Editing an antibody against a WGR domain-containing protein

The target, a WGR domain-containing protein: MSGFWNYRVIYCEGKDNESALYQIHEVEYNINGKVTNWSETGAAPFGHTIEELQADSDRLKSAFEKPVLKVVRKQRGYELVEVETGEEAYAEPPTALKG

The starting antibody Fv (each chain numbered sequentially; H: marks heavy, L: light, and target residues have no prefix): VH: EVKLVESGGGLVKPGGSLKLSCAASGFEYDFGSMSWVRQTADKRLEWVASINAVGDTDYSGSVKGRFTISRDIARNILYLQMSSLRSEDTAMYYCARGEFRFKGLEHWGQGTLVTVSS VL: DVVVTQTPLSLPVSLGDQASISCRSSEVLLDHNGISLLEWYLQKPGQSPKLLIYKASIRAPGVPDRFSGSGSGTDFTLKISRVEAEDLGVYYCFDSFHFPPKFGGGTKLEIK

Predicted complex (target, then binder):
Amino acid sequence: MSGFWNYRVIYCEGKDNESALYQIHEVEYNINGKVTNWSETGAAPFGHTIEELQADSDRLKSAFEKPVLKVVRKQRGYELVEVETGEEAYAEPPTALKG
Amino acid sequence: EVKLVESGGGLVKPGGSLKLSCAASGFEYDFGSMSWVRQTADKRLEWVASINAVGDTDYSGSVKGRFTISRDIARNILYLQMSSLRSEDTAMYYCARGEFRFKGLEHWGQGTLVTVSS
Amino acid sequence: DVVVTQTPLSLPVSLGDQASISCRSSEVLLDHNGISLLEWYLQKPGQSPKLLIYKASIRAPGVPDRFSGSGSGTDFTLKISRVEAEDLGVYYCFDSFHFPPKFGGGTKLEIK
Repeated sequence: MSGFWNYRVIYCEGKDNESALYQIHEVEYNINGKVTNWSETGAAPFGHTIEELQADSDRLKSAFEKPVLKVVRKQRGYELVEVETGEEAYAEPPTALKG
Repeated sequence: EVKLVESGGGLVKPGGSLKLSCAASGFEYDFGSMSWVRQTADKRLEWVASINAVGDTDYSGSVKGRFTISRDIARNILYLQMSSLRSEDTAMYYCARGEFRFKGLEHWGQGTLVTVSS
Repeated sequence: DVVVTQTPLSLPVSLGDQASISCRSSEVLLDHNGISLLEWYLQKPGQSPKLLIYKASIRAPGVPDRFSGSGSGTDFTLKISRVEAEDLGVYYCFDSFHFPPKFGGGTKLEIK
């Protein structure tokens, strides 16, 4: 595997009869911490045991510790940017991938 | 209702070119990942190419350099431009939507048949 | 490339039987968060493939609970607790963790 992922809060503007909303999405990054992909819809926690479910729920909660993102359209596709700054989304790669 | 409809398949000679289209509708957002997956006569499935929300593309080694995946975001149409076609490219080509690294390929079209033969 | 092997290639059953299909990967499918990125698809006769299971064990929407996925690492299993006629077709596992992503060779579930 050549990247990593985490949970992030994404603000999605509604269209037509849809309300705007915040959801937690899975966001994937390359080894340099640049976003490469994200889930189209919001994530729900899961696990094979109550302990695994709890751990996944804690990972979901960690999304609130990072800036809220929004989707913006660019020439070649879409990009995730921080709502407050407009800067490209970034995540520090895990130590195991830096090695 | 989510709907994916492929078109553009047909009979083509080796070395020829063909452009497949996939009209997509019924999705809430237009930034979802899209893929082409093909099925040969022996029923084996092979991932061919994907394009993600940021516009990054990936190709299987068997088609890299010969096929180009692209999309028209405004019309919600996915394309596969195929060039230098070989007999081993003969397959049913499916358009699929979903990110297989998250929730898999949740939506598939009916497929369009490509036959490469003399 | 990673090799994904399904067994058996053909699985004849009677309606109401339990069925078990194996998928083995030559490399570990576990990501940094402990998630096994393995999917299962069913292709019924004359239809497109349909997602059944993702992340090894999560049923896609609308999939009956008689389907269950299990396993981690390199060895995965799809079980059908009570086969119905609508379950017949070809089952594929899919390694979505490695590049390039790979389908298994398929397992045909058919009536004895």

Nothing here was tested in the lab, so every structure and every effect on binding is a model's prediction.

Design 1. The binder with H:F31->Y + L:H32->N + L:F99->V is predicted to be a stronger hit than the starting antibody. In CDR-L1, L:N32 keeps the histidine's contact with F4 and adds a hydrogen bond to the W5 backbone, a plausible source of the gain. In CDR-H1, H:Y31 rests against W38, E40, V71 and Y78, just as phenylalanine did. Neither side chain at L:99 holds a steady contact. All three edits carry forward, making this the incumbent.

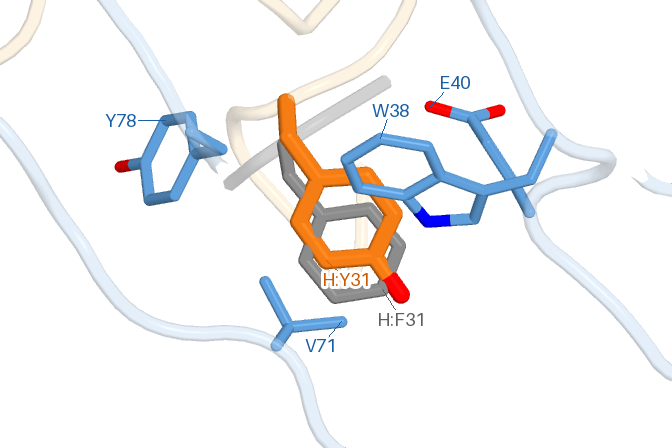
H:F31->Y beside W38, E40, V71 and Y78, with the old side chain in gray, the new one in orange and target residues in blue. The close-ups each come from a single predicted structure, whose polar contacts are dashed; the discussion ignores those that don't recur across predictions.

Design 2. If we introduce H:S33->R + H:E99->D + H:F100->G + L:I58->N, we see tighter predicted binding. H:R33 trades serine's hydrogen bond to N37 for packing there and a salt bridge with E28. In CDR-H3, where glutamate only grazed the target, the shorter H:D99 hydrogen bonds to E40 and T41, despite sitting near E40's negative charge. H:G100 removes a ring with no steady contact, perhaps letting the loop settle closer, and L:N58 still touches F46. All four edits join the incumbent.

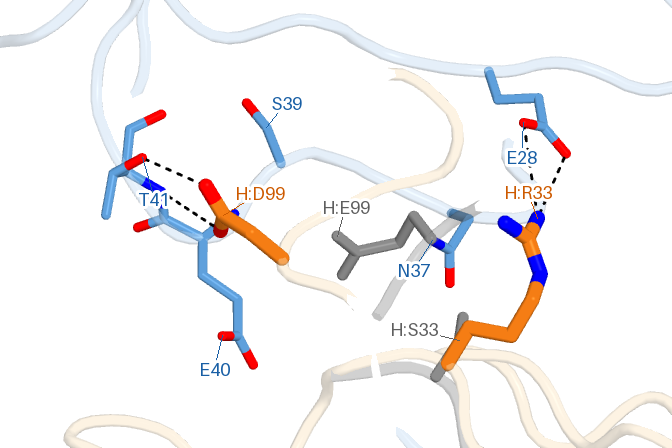
H:E99->D and H:S33->R near E28, N37, S39, E40 and T41, with the old binder laid onto the new pose.

Design 3. Following H:R33->T + H:R97->T + H:F102->L + L:D31->G, modelled binding is reduced. The threonines give up two salt bridges, from H:R33 to E28 and from H:R97 to E40, and recover only a hydrogen bond to N37. L:G31 has no side chain to bond with W5. H:L102 preserves the contacts with W5 and E26 and also reaches E28, so the lost polar pairings look the likelier cause. The incumbent stays.

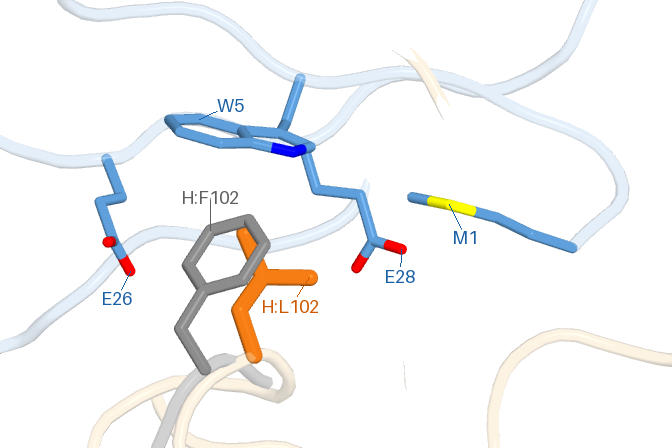
H:F102->L with M1, W5, E26 and E28.

Design 4. In terms of predicted binding, H:R101->T + H:G104->I is an improvement over the incumbent. H:T101 still touches M1 but replaces arginine's salt bridge to E28 with a hydrogen bond, and its backbone bonds to E26. L:K55 loses its salt bridge to E26, while L:S96 and L:V99 in CDR-L3 pick up M1. The smaller residue may help the target's N-terminus nestle in. H:I104, like the glycine, makes no steady contact, though it could stiffen the loop. Both edits are kept.

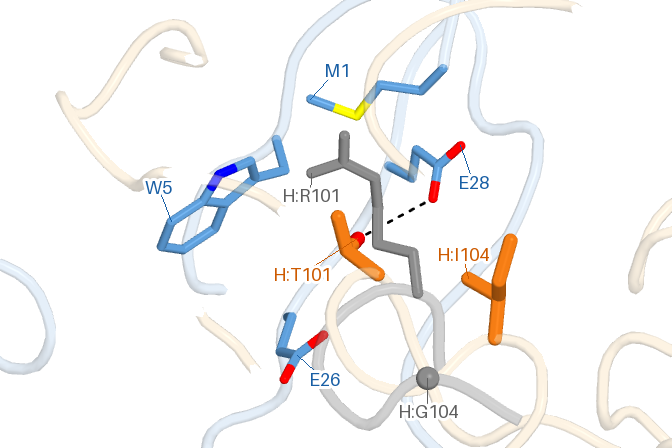
H:R101->T and H:G104->I with M1, W5, E26 and E28.

Design 5. The binder with H:V54->M + L:D31->W + L:F97->Y is predicted to be a much weaker hit than the incumbent. In CDR-H2, H:M54 spreads from T36 onto V35 and W38, and L:W31 covers G3, F4 and W5. That extra surface comes at the expense of hydrogen bonds: L:D31 to W5, the L:F97 backbone to M1, and the H:A53 backbone to N37. L:Y97 touches S2 instead. The bulk may disturb a close polar fit, and the edits are dropped.

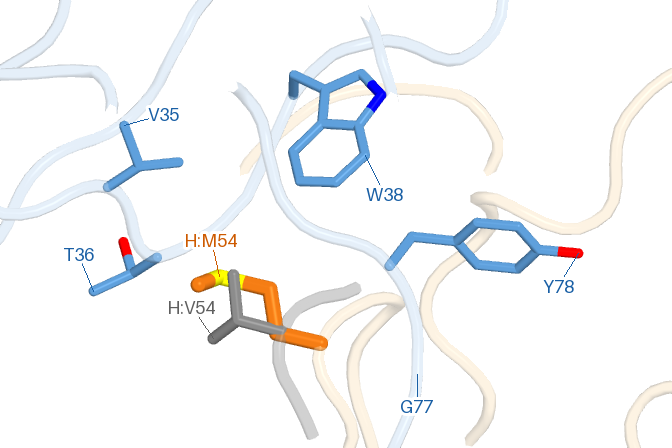
H:V54->M among V35, T36, W38, G77 and Y78.

Design 6. If we introduce H:D30->E + H:D99->L + L:F97->N, the model shows far looser binding. H:E30 meets Y78 just as aspartate did. H:L99 removes the like-charge pairing with E40, but its hydrocarbon side chain cannot hydrogen bond to T41 or the E40 backbone, leaving only a link between backbones. L:N97 lets go of M1, as does H:T101. These losses probably outweigh any relief from repulsion, and the incumbent holds.

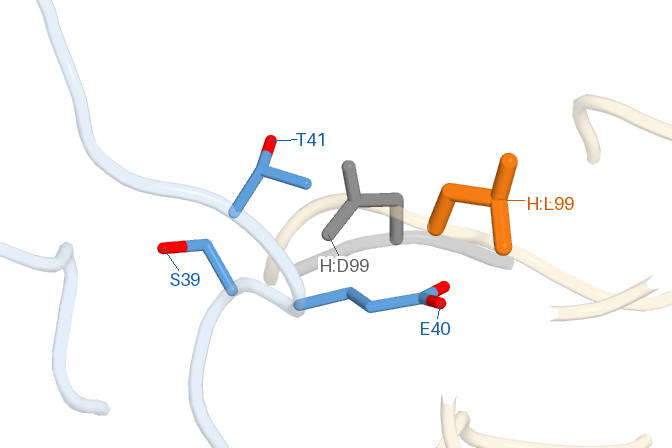
H:D99->L beside S39, E40 and T41.

Design 7. Following H:G55->L + H:R97->N + H:G100->R + L:F97->R, predicted binding is sharply reduced. H:L55 leans on R76 and G77, but glycine's backbone bond to R76 disappears, along with the neighboring salt bridge from H:D56. H:N97 gives up the bridge to E40. H:R100 only brushes E26 and S39, and L:R97 moves its backbone bond from M1 to S2. The new arginines find no acidic partners while two established pairs break, which may explain the drop. Nothing carries forward.

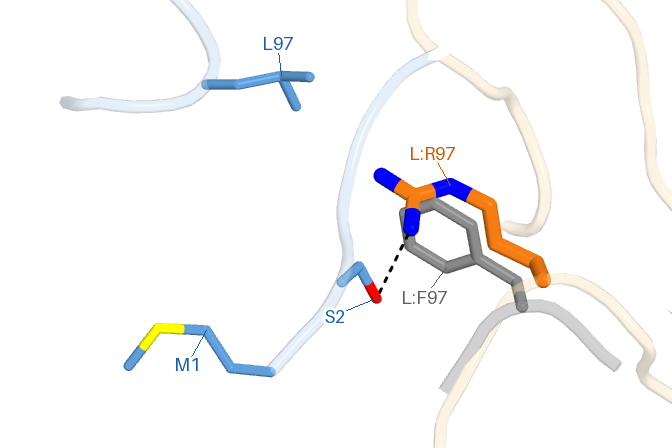
L:F97->R near the target's M1, S2 and L97.

Design 8. In terms of predicted binding, H:G55->S + L:N33->R is a step backward from the incumbent. H:S55 still bonds to R76, now to that residue's backbone. L:R33 stays against W5 and R59, gaining a hydrogen bond to Y7 and a salt bridge with the target's D56. However, it loses asparagine's bond to the W5 backbone and puts a positive charge beside R59. H:T101 also loses its bonds to E26 and E28. The exchange appears unfavorable, and the incumbent remains.

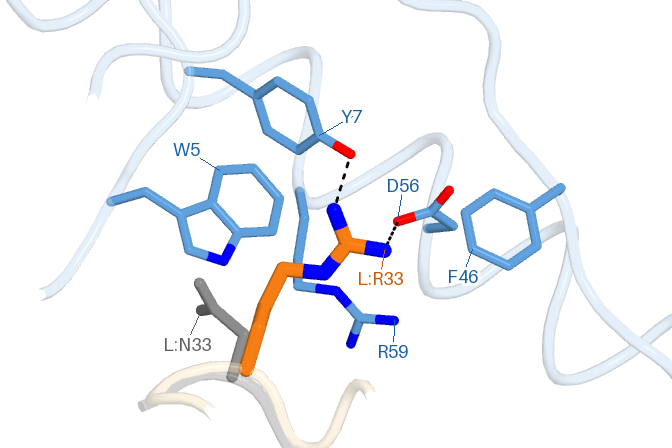
L:N33->R among the target's W5, Y7, F46, D56 and R59.

Design 9. The binder with H:D30->R + H:N52->R is predicted to be a far weaker hit than the incumbent. The model cannot place it reliably, so there are no new contacts to explain the result. In the incumbent, H:D30 hydrogen bonds to Y78, and H:N52 lies against T36 and N37 while bonding to the T36 backbone. Long, charged arginines may not fit in one or both spots. Neither edit is kept.

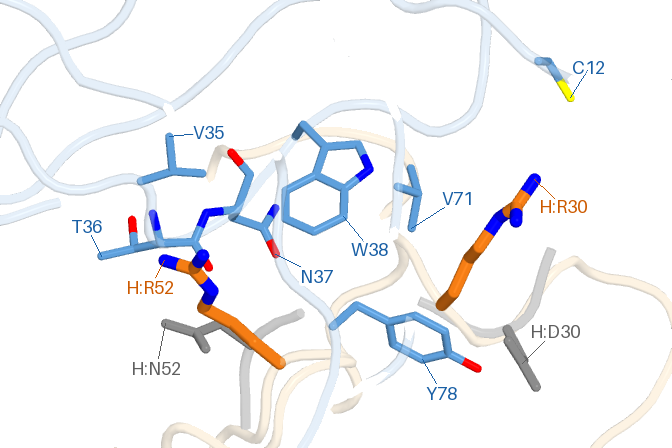
H:N52->R and H:D30->R laid onto the earlier design's pose, near C12, V35, T36, N37, W38, V71 and Y78.

Design 10. If we introduce H:Y29->I + H:R33->N + H:D56->W + H:F102->Y, we can expect much looser binding. H:I29 no longer reaches C12, and H:N33 drops the salt bridge with E28, only skimming N37. H:W56 exchanges the bridge to R76 for contact with N30 and T36. H:Y102 adds a hydrogen bond to W5 but leaves E26. A new bridge from H:D30 to R73 apparently cannot cover these losses, and the incumbent stands.

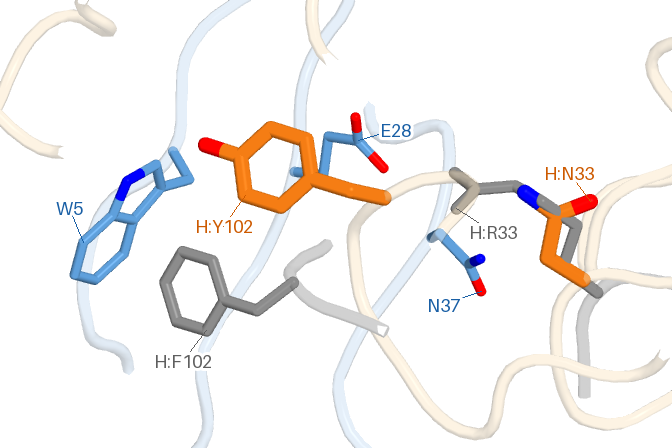
H:F102->Y and H:R33->N near W5, E28 and N37, with the old binder laid onto the new pose.

Design 11. Following H:D30->N + H:G100->F + H:T101->R, computed binding is reduced. H:N30 touches Y78 without the hydrogen bond. H:F100 presses against W5, E26, V27, E28, W38 and S39, where glycine made only glancing contact, and H:R101 regains the E28 salt bridge but leaves M1. Meanwhile H:R33 and H:N52 slip off N37, and H:Y31 off E40. A bulkier CDR-H3 may be displacing its neighboring loops. The edits are set aside.

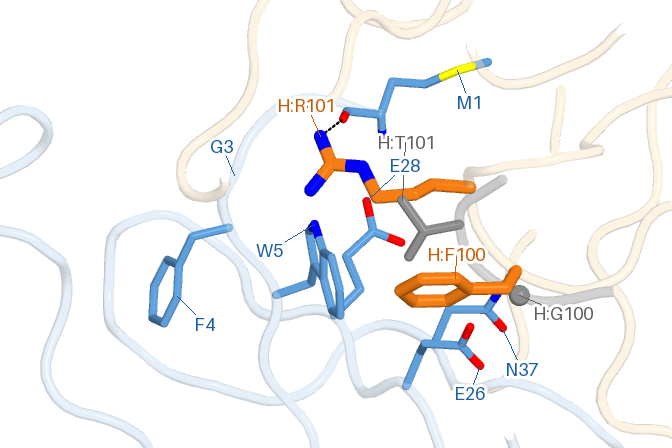
H:G100->F and H:T101->R with M1, G3, F4, W5, E26, E28 and N37.

Design 12. In terms of predicted binding, H:V54->Y + H:F102->R + L:D31->S is a large step backward. H:Y54 leaves T36 for V35, W38 and E79, and hydrogen bonds to E88 and the L80 backbone. As with methionine at this position, H:A53 loses its bond to N37. H:R102 gives up the ring's contacts with W5 and E26 and hardly reaches E28. Since L:S31 keeps the bond to W5, the heavy-chain edits are the likelier cause. The incumbent is unchanged.

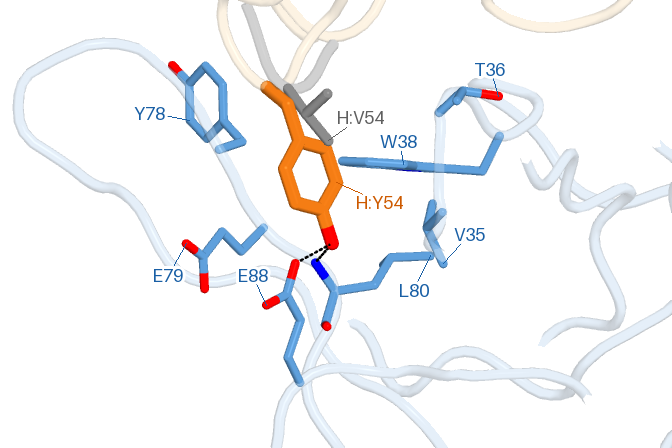
H:V54->Y among V35, T36, W38, Y78, E79, L80 and E88.

Design 13. The binder with H:G100->D + H:T101->R + L:N58->I + L:F97->L is a weaker predicted hit than the incumbent. H:D100 brings a negative charge close to E26, a likely penalty even though H:R101 forms a salt bridge with that same glutamate. L:I58 touches F46 just as asparagine did. L:L97 still contacts M1, but the backbone bonds to M1 from both L:96 and L:97 are gone. None of the edits is adopted.

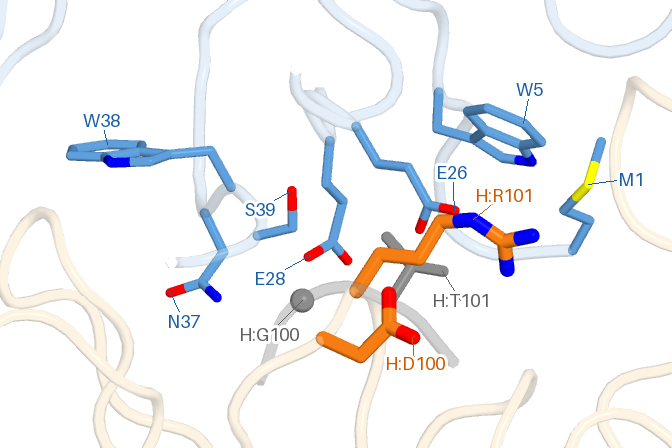
H:T101->R and H:G100->D with M1, W5, E26, E28, N37, W38 and S39.

Design 14. If we introduce H:Y29->W + H:D30->E + H:T101->R + L:N32->T, predicted binding stays about steady. H:W29 leaves C12, H:E30 touches Y78 without a hydrogen bond, and L:T32 shifts from F4 and W5 to the target's P94 and L97. H:R101 leaves M1, rests on W5 and E28, and bonds through its backbone to E26 and E28. The contacts do not clearly explain the tie, but arginine at H:101 is evidently tolerable in this setting, where H:100 remains glycine. The incumbent keeps its place.

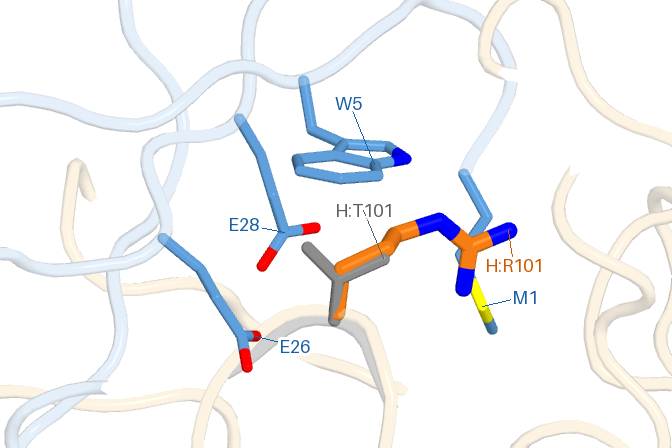
H:T101->R beside M1, W5, E26 and E28.

Design 15. Following H:Y31->F + H:D56->S, modelled binding is reduced. H:F31 touches the same four residues as tyrosine: W38, E40, V71 and Y78. The short, neutral H:S56 loses the salt bridge to R76 and finds no replacement. That is the more visible cost, although a role for the tyrosine hydroxyl cannot be excluded. Both edits are discarded.

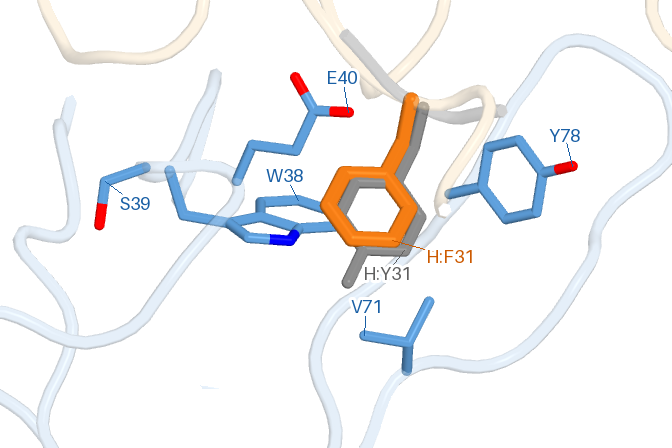
H:Y31->F with W38, S39, E40, V71 and Y78.

The best overall is design 4, which combines the edits of designs 1, 2 and 4. It has a confidently modelled interface and is predicted to bind far better than the starting antibody.

Its sequence: VH: EVKLVESGGGLVKPGGSLKLSCAASGFEYDYGRMSWVRQTADKRLEWVASINAVGDTDYSGSVKGRFTISRDIARNILYLQMSSLRSEDTAMYYCARGDGTFKILEHWGQGTLVTVSS VL: DVVVTQTPLSLPVSLGDQASISCRSSEVLLDNNGISLLEWYLQKPGQSPKLLIYKASNRAPGVPDRFSGSGSGTDFTLKISRVEAEDLGVYYCFDSFHVPPKFGGGTKLEIK

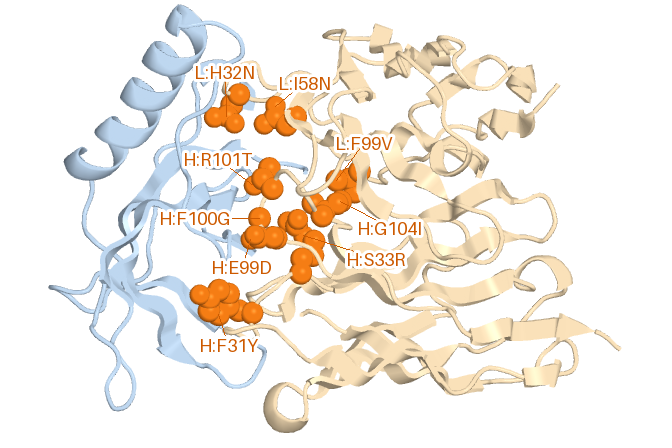
The whole final complex, with the target in pale blue, the binder in pale orange and side chains that differ from the start as orange spheres.

So what does this target want? The edits always came in groups, so each preference is an inference. The predictions favor three charge pairs: H:R33 with E28, H:R97 with E40 and H:D56 with R76. Every design that replaced one of these binder residues fared worse. They also favor aromatic rings at H:31, against W38, V71 and Y78, and at H:102, against W5 and E26, where phenylalanine is the best-supported choice.

Around these, the predictions favor short polar side chains that hydrogen bond: H:N52 to T36, H:D99 to E40 and T41, and L:D31 and L:N33 to W5. L:F97 is worth keeping for its backbone bond to M1, which every replacement lost. H:T101 and L:N32 also suit the site, though they appear more negotiable, as do H:Y29 and H:D30.

The predictions argue against larger residues at H:54, replacing the glycines at H:55 and H:100, and adding like charges beside E26 or R59. On this surface, extra contact from a big side chain seems a poor trade for the hydrogen bonds and salt bridges it displaces.